Minibinder variants against a bacterial histidine kinase

The target was a bacterial protein annotated as histidine kinase, response regulator receiver domain protein and GAF domain-containing protein.

Target sequence: MIGTTFKIYLPRFEAETAQVPSGEAAGKRPTGTETILLVEDDEAILNLGKMILEELGYTVLAAPAPRHAIHLVEDHPADIHLLITDVVMPEMNGRELAEQLSANRPDLKCLYMSGYTADVIANSGILDEGVNLIQKPFGRNELAASVRQVLDRLE

Starting binder sequence: DEELERLIKKAYNFYDLLGWLYDLRYKAERDGTRKEKERYRKVKEILQKLFESFRREVEEYIREIERAQ

A model of the two together, with the target as the first chain:
Amino acid sequence: MIGTTFKIYLPRFEAETAQVPSGEAAGKRPTGTETILLVEDDEAILNLGKMILEELGYTVLAAPAPRHAIHLVEDHPADIHLLITDVVMPEMNGRELAEQLSANRPDLKCLYMSGYTADVIANSGILDEGVNLIQKPFGRNELAASVRQVLDRLE
Amino acid sequence: DEELERLIKKAYNFYDLLGWLYDLRYKAERDGTRKEKERYRKVKEILQKLFESFRREVEEYIREIERAQ
Repeated sequence: MIGTTFKIYLPRFEAETAQVPSGEAAGKRPTGTETILLVEDDEAILNLGKMILEELGYTVLAAPAPRHAIHLVEDHPADIHLLITDVVMPEMNGRELAEQLSANRPDLKCLYMSGYTADVIANSGILDEGVNLIQKPFGRNELAASVRQVLDRLE
Repeated sequence: DEELERLIKKAYNFYDLLGWLYDLRYKAERDGTRKEKERYRKVKEILQKLFESFRREVEEYIREIERAQ
């Protein structure tokens, strides 16, 4: 079992850090121009996500709470293409928020954020299998790749 | 060990974010625009808060390993 620890570390590093930043130009990350609704009650993570996504070219509607996010969507004249939301939030969790917003927007896509691994969240029963999940805090490479994977997937 | 894997992934994300901070610092020092200096300060402050939280998680993990001995 001890040898498995080194094996797990090495493959995980290579697989998860294929997007690890180098001294290369900053413009190599995937970009876009879609409109993203970002919902997060931690101000540091909310600002981090907003700044990263705007640098990548996206239009970002940032909300610190689900009720604020719902109001932003109701007042926004253009389509919103992606919801990025915390899984666990007071009063309304991320799944409930996504369901409510999707009721009028069948093409709205969702990326969930969690402080826990995908396996832990899946076992909690809060999210269905197969949902898109990213761990907090995220890096620029991971966020950029995850956003394109969700937005570009044909469903 | 799921907790270790979680911490390692966070460390890699911080590596990426530190590279971004380095680039922002370089731009702020070379270009000198108010917006670029403010962007550098804001990202630095964010990363300081997130890293402090991460440091505490690592210390708790180490304590758990030592207690299990």

All structures and outcomes here were predicted computationally, and none was verified by measurement.

The first variant carried p.Arg6His and p.Phe14Arg in the binder's first helix. Arg6 had rested against target Thr117 and made a backbone hydrogen bond with Gln135, while Phe14 lay against target Pro137. Computationally, this binder bound very unfavorably compared with the starting design, which remained the running best. No reliable binding pose emerged. Placing a charge against the nonpolar proline ring may have been costly, although neither mutation was tested alone.

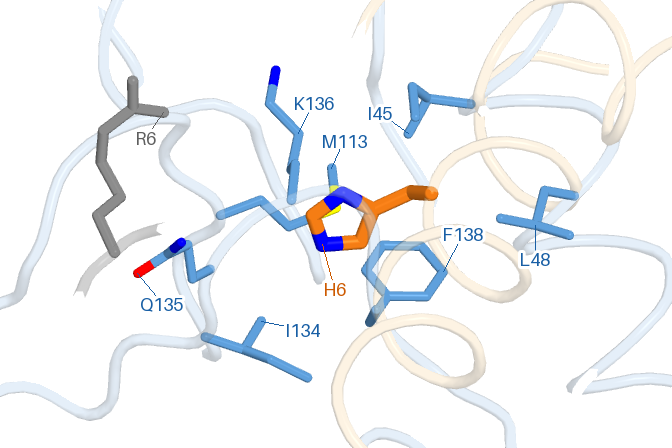
The p.Arg6His mutation is overlaid on the earlier pose near target Ile134, Gln135 and Lys136, with the old side chain gray, the new one orange and target residues blue. Throughout, dashed lines are the polar contacts of just the one model drawn; the text counts only contacts that most of the models share.

Next came p.Asn13Gln and p.Arg39Tyr. Binder Asn13 had fitted against the target's Pro137–Gly139 loop, hydrogen bonding to the Pro137 backbone and Glu142. Arg39, on the binder's second helix, had touched target Met51 and formed a salt bridge with Glu55. Predicted affinity came out far behind the running best. Gln13 hydrogen bonded to the backbone of target Gly139 instead of Pro137, and Tyr39 traded the salt bridge for a bond to the target's Met51 backbone. The binder shifted and lost hydrogen bonds to target Gln135 and Asn141, which probably added to the cost.

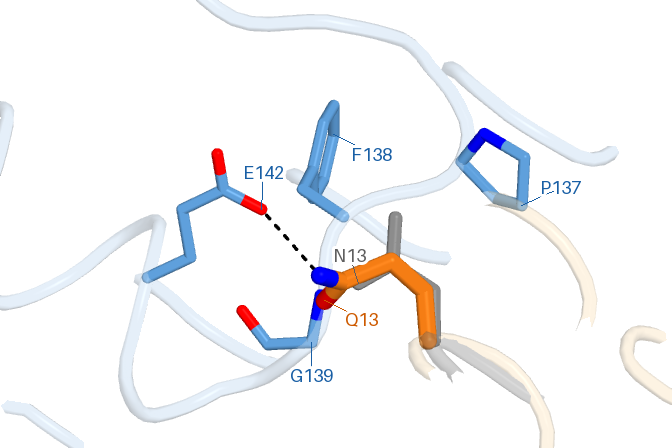
The p.Asn13Gln mutation appears beside target Pro137, Gly139 and Glu142, with the old binder overlaid on the new pose.

Another variant paired p.Asn13Gln, at the same loop contact, with p.Leu50Phe on the second helix, where leucine had nestled against target Ala44 and Ile45. The substitutions were predicted to reduce affinity greatly. The binder could not be placed with confidence; both larger side chains may have fitted poorly.

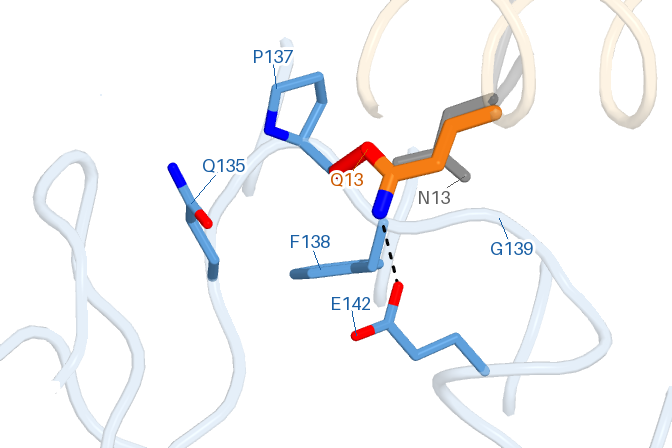
The p.Asn13Gln mutation is shown with target Gln135, Pro137, Phe138 and Glu142.

The mutations p.Arg6Gln, p.Lys9Arg and p.Lys10Arg altered the first helix. Arg6 had contacted target Thr117 and Gln135, Lys9 had touched target Gln135 and paired with Glu142, and Lys10 had leaned on target Pro137. Relative to the running best, the modelled interaction became weaker. Arg10 gained a hydrogen bond to the backbone of target Gly115, but Gln6 lacked the bond to target Gln135 and Arg9 lacked the salt bridge. Those losses apparently outweighed the gain.

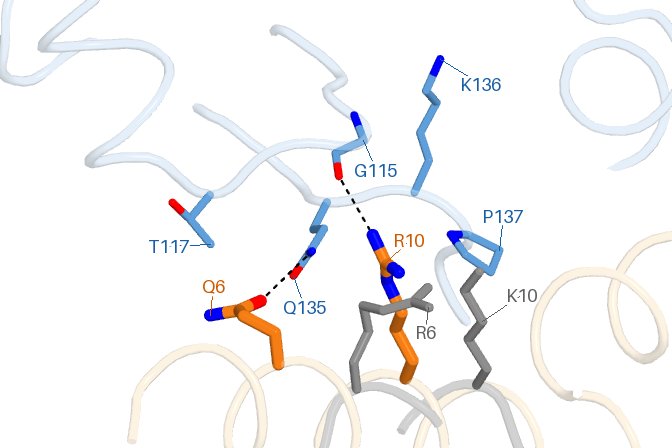
The p.Lys10Arg and p.Arg6Gln mutations are shown with target Gly115, Thr117, Gln135 and Pro137.

The mutations p.Lys10Met, p.Arg39Leu and p.Leu50Glu replaced residues that had contacted, respectively, target Pro137, Met51 with Glu55, and Ala44 with Ile45. The computed verdict for binding was severe impairment, with no dependable pose. Leucine could not preserve the salt bridge to target Glu55, and glutamate probably suited the nonpolar patch poorly, since burying a charge strips it of water.

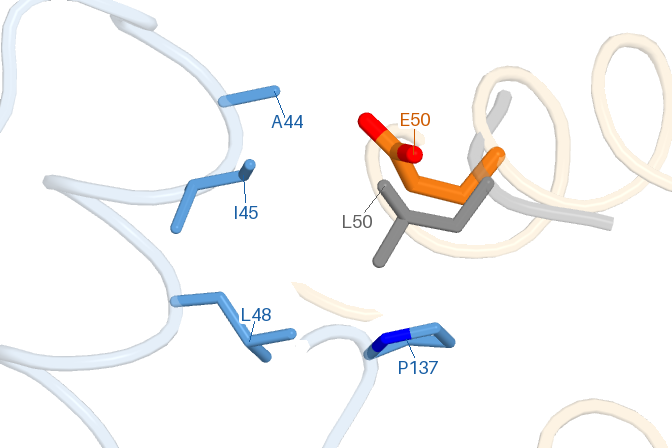
The p.Leu50Glu mutation appears beside target Ala44, Ile45, Leu48 and Pro137.

The next variant combined p.Glu2Val, p.Tyr15Leu and p.Leu50Phe. On the first helix, Glu2 had only grazed target Val120 and Tyr15 had no lasting contact; Leu50 had covered target Ala44 and Ile45. The binder was predicted to be much less able to bind. Val2 reached target Thr117, while Phe50 left the leucine's patch for target Pro137, and binder Asp16 lost its bond to the target's Asn141 backbone. The aromatic ring may have been too bulky for the original site.

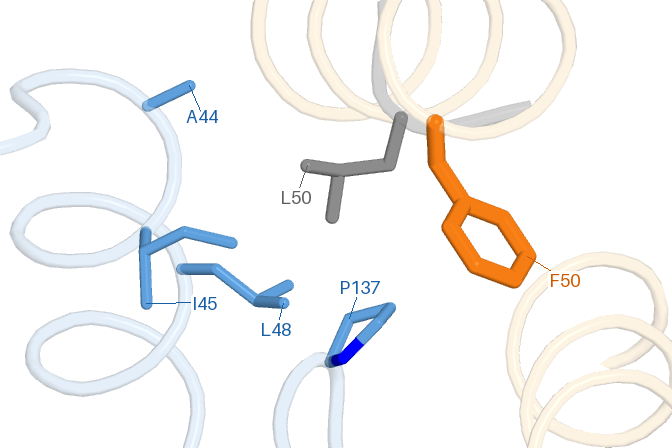
The p.Leu50Phe mutation is shown with target Ala44, Ile45, Leu48 and Pro137.

The mutations p.Tyr12Gln, p.Asn13Phe and p.Leu17Asp all fell in the first helix. Tyr12 had no stable partner, Asn13 had bonded to target Pro137 and Glu142, and Leu17 had sat against target Leu48 and Gly139. Computationally, this binder bound far less favorably than the running best and found no reliable pose. Removing hydrogen bonding groups while charging a hydrophobic contact was a plausible cause.

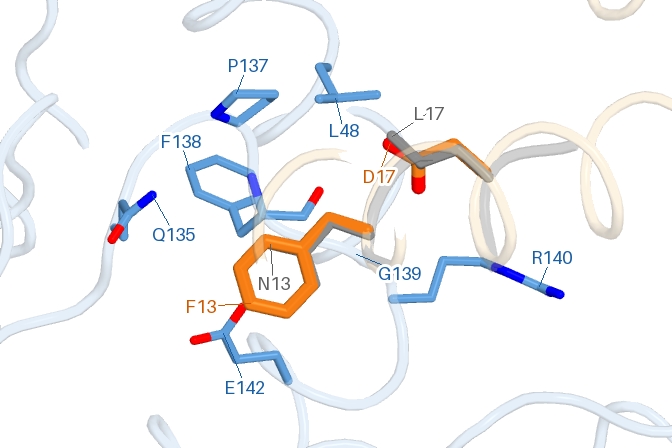
The p.Asn13Phe and p.Leu17Asp mutations are overlaid on the earlier pose near target Leu48, Pro137, Gly139 and Glu142.

Next, p.Glu5Trp and p.Ile8Lys changed first-helix positions without steady contacts, and p.Arg39Lys changed the partner of target Met51 and Glu55. Predicted affinity came out about even with the running best, and the mutations were not kept. Trp5 and Lys8 stayed clear of the target. Lys39 preserved both the packing and the salt bridge, suggesting that either long, positive side chain could serve.

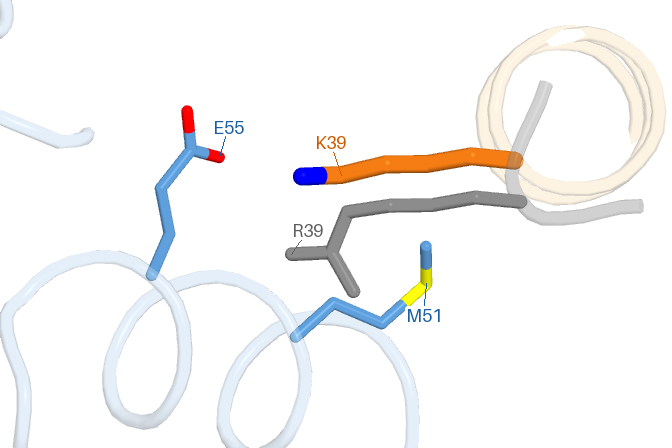
The p.Arg39Lys mutation appears beside target Met51 and Glu55.

The pair p.Tyr12Asn and p.Asn13Val replaced the unengaged tyrosine and the asparagine bonded to target Pro137 and Glu142. These substitutions reduced the predicted affinity. Val13 still touched the target loop, but its nonpolar side chain could make neither hydrogen bond, a likely reason for the decline. The binder also shifted, gaining contacts with target Phe13 and Glu16 while losing those with Thr117 and Gln135.

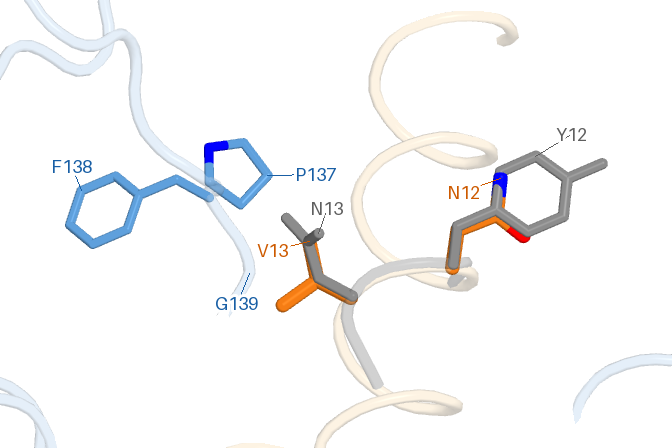
The p.Asn13Val and p.Tyr12Asn mutations are shown with target Pro137, Phe138 and Gly139, with the old binder overlaid on the new pose.

Then came p.Leu17Phe and p.Trp20Gln. Leu17 had touched target Leu48 and Gly139. One helical turn along, Trp20 had spanned target Met51, Ile52, Glu55 and Arg140, hydrogen bonding to Glu55. Relative to the running best, the modelled interaction became far weaker, and no trustworthy pose remained. Glutamine probably could not replace the broad indole surface, and phenylalanine may have crowded its site.

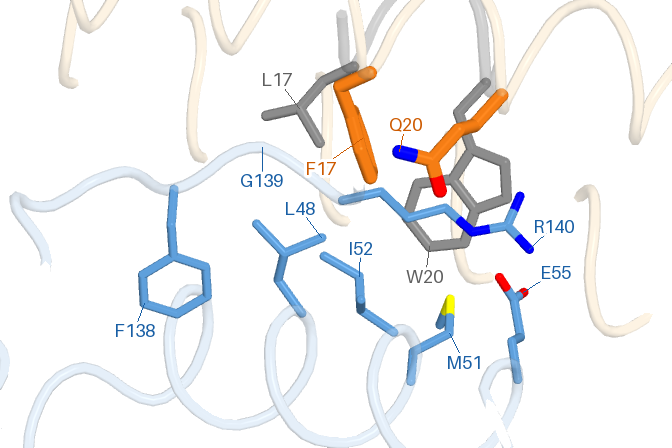
The p.Trp20Gln and p.Leu17Phe mutations appear with target Leu48, Met51, Ile52, Glu55 and Arg140.

In another variant, p.Arg6Ala shortened the residue contacting target Thr117 and Gln135, while p.Tyr12Trp and p.Tyr15Trp enlarged residues without steady partners. The computed verdict was essentially no change, so the running best stood. Ala6 only brushed target Gln135, neither tryptophan engaged, and a shift brought binder Asp23 against target Ser22. Arg6 thus appeared dispensable, at least in this combination.

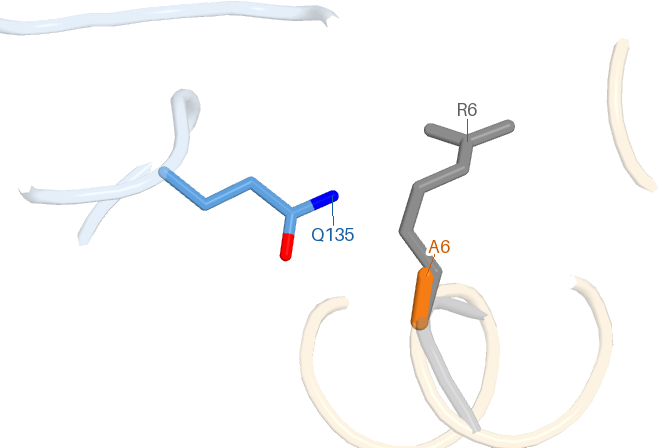
The p.Arg6Ala mutation is shown near target Gln135, with the old binder overlaid on the new pose.

The mutations p.Glu2Pro and p.Ile8Ala lay near the binder's N terminus, where Glu2 had skimmed target Val120 and Ile8 had no persistent contact. The binder was predicted to be about as able to bind as before, and the starting design remained the running best. Neither new residue engaged the target. Proline was perhaps tolerated because the first turn of a helix does not need its backbone amides as hydrogen bond donors.

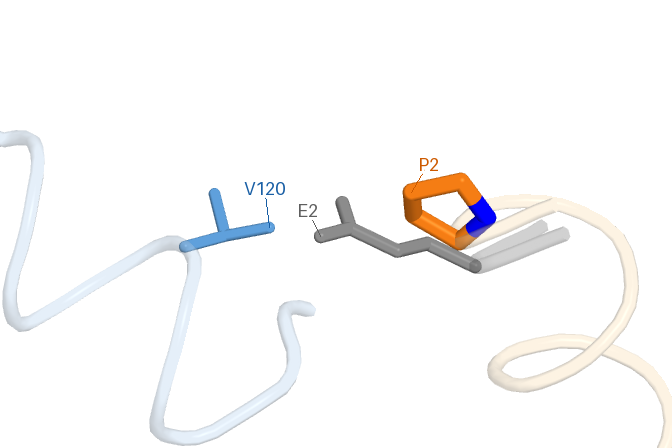
The p.Glu2Pro mutation is shown with target Val120.

The next variant carried p.Lys9Asn and p.Asp23Glu in the first helix. Lys9 had touched target Gln135 and paired with Glu142, while Asp23 had scarcely reached target Arg140. Computationally, this binder bound favorably compared with the running best, and both mutations were carried forward. Asn9 gave up the salt bridge but hydrogen bonded to target Gln135, and Glu23 formed a salt bridge with target Arg140. Glutamate's extra methylene probably supplied the reach, although either mutation could have produced the gain.

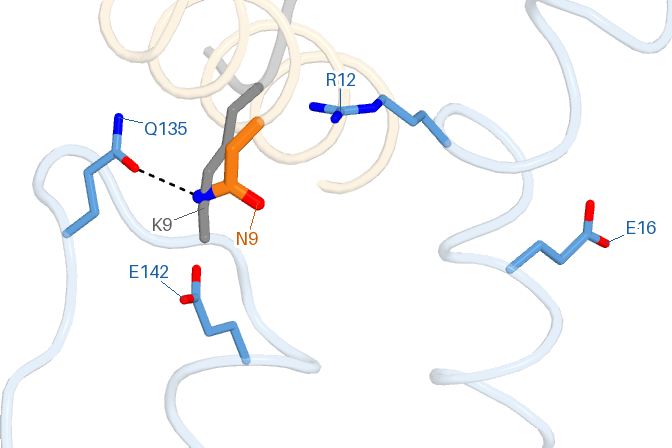
The p.Lys9Asn mutation appears with target Arg12, Glu16, Gln135 and Glu142.

On that background came p.Arg6Tyr, p.Lys10Ala and p.Asn13Arg. Arg6 had contacted target Thr117 and Gln135, Lys10 had rested on target Pro137, and Asn13 had bonded to target Pro137 and Glu142. Predicted affinity came out behind the running best, which was retained. In a shifted pose, Tyr6 lay against target Tyr116 and Gln135, and Arg13 kept the bond to the target's Pro137 backbone while forming a salt bridge with Glu142. Ala10 no longer reached the target, and that lost packing may have contributed.

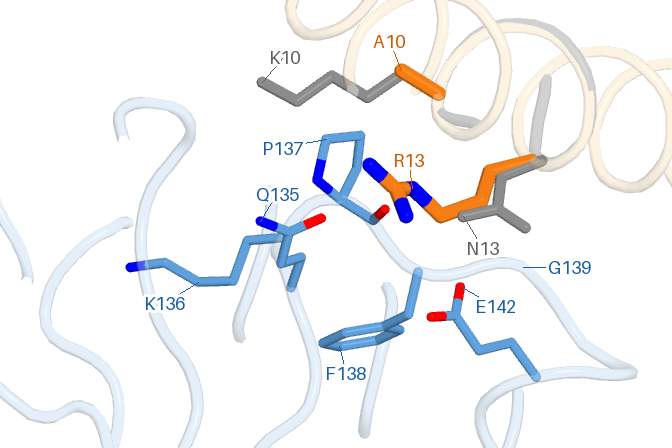
The p.Asn13Arg and p.Lys10Ala mutations appear near target Gln135, Pro137 and Glu142, with the old binder overlaid on the new pose.

Another variant combined p.Asn13Arg, p.Asp16Glu and p.Val43Leu. Asn13 had held the target's Pro137 loop and Glu142, Asp16 had touched target Gly139 and bonded to the backbones of Arg140 and Asn141, and second-helix Val43 had touched target Met51. The substitutions enhanced predicted affinity, and this variant became the running best. Arg13 kept the bond to target Pro137 and formed a salt bridge with Glu142. Glu16 bonded to both backbone and side chain of target Asn141, and Leu43 stayed on target Met51. As the pose shifted, binder Lys49 paired with target Glu43, while binder Arg6 and Trp20 lost their hydrogen bonds. The added charge pairs plausibly helped, but no single mutation could be credited.

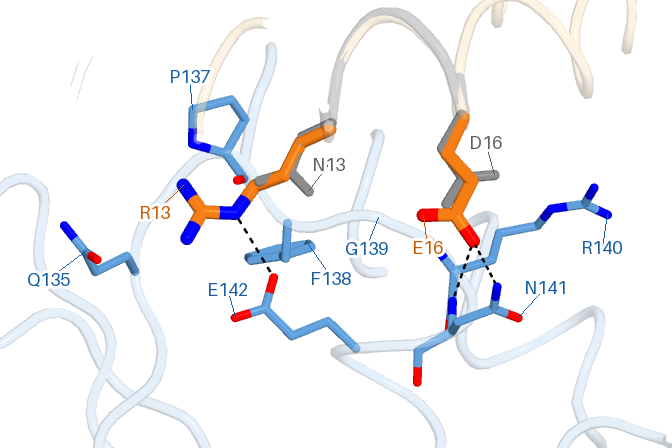
The p.Asn13Arg and p.Asp16Glu mutations appear near target Pro137, Asn141 and Glu142, with the old binder overlaid on the new pose.

The mutations p.Leu17Met and p.Ile46Met changed one residue on each helix. Leu17 had contacted target Leu48 and Gly139, and Ile46 had lain against target Ala44, Asn47 and Leu48. Relative to the running best, the modelled interaction became far weaker, and neither mutation was kept. With no reliable pose, contacts could not explain the loss; flexible methionines may have fitted around target Leu48 less snugly than branched side chains.

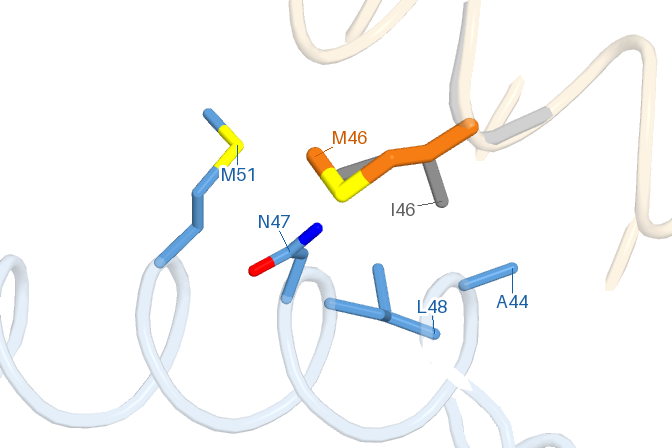
The p.Ile46Met mutation is overlaid on the earlier pose near target Ala44, Asn47, Leu48 and Met51.

The best design overall carried p.Lys9Asn, p.Asn13Arg, p.Asp16Glu, p.Asp23Glu and p.Val43Leu. It was predicted to bind far better than the start, with a confidently modelled interface.

Final binder sequence: DEELERLINKAYRFYELLGWLYELRYKAERDGTRKEKERYRKLKEILQKLFESFRREVEEYIREIERAQ

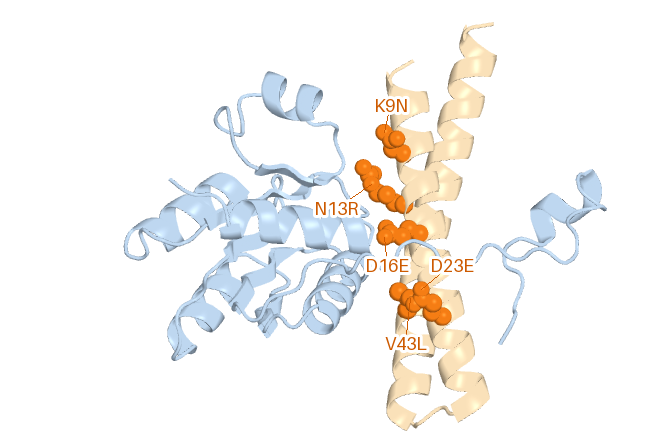
The final complex shows the target in pale blue and the binder in pale orange, with side chains that differ from the start as orange spheres.

The predictions favored a hydrophobic center, with binder Leu17, Trp20, Leu43, Ile46 and Leu50 covering the target helix from Ala44 to Glu55. Binder Lys42 added packing on target Met51, and binder Lys10 and Phe14 lay against target Pro137. Around this center they favored long polar side chains: Arg13 for the target's Pro137 backbone and Glu142, Glu16 for target Asn141, Glu23 for target Arg140, and Lys49 for target Glu43. Binder positions 2, 5, 8, 12 and 15 appeared more permissive.

The predictions disfavored variants with charge at binder positions 14, 17 or 50, phenylalanine at 17 or 50, methionine at both 17 and 46, or glutamine in place of Trp20. Every variant that replaced Lys10, or put glutamine, valine or phenylalanine at 13, also fell behind, and even Arg13 came out ahead in only one of its two combinations. Because mutations always came in groups, these preferences for individual positions remained inferences.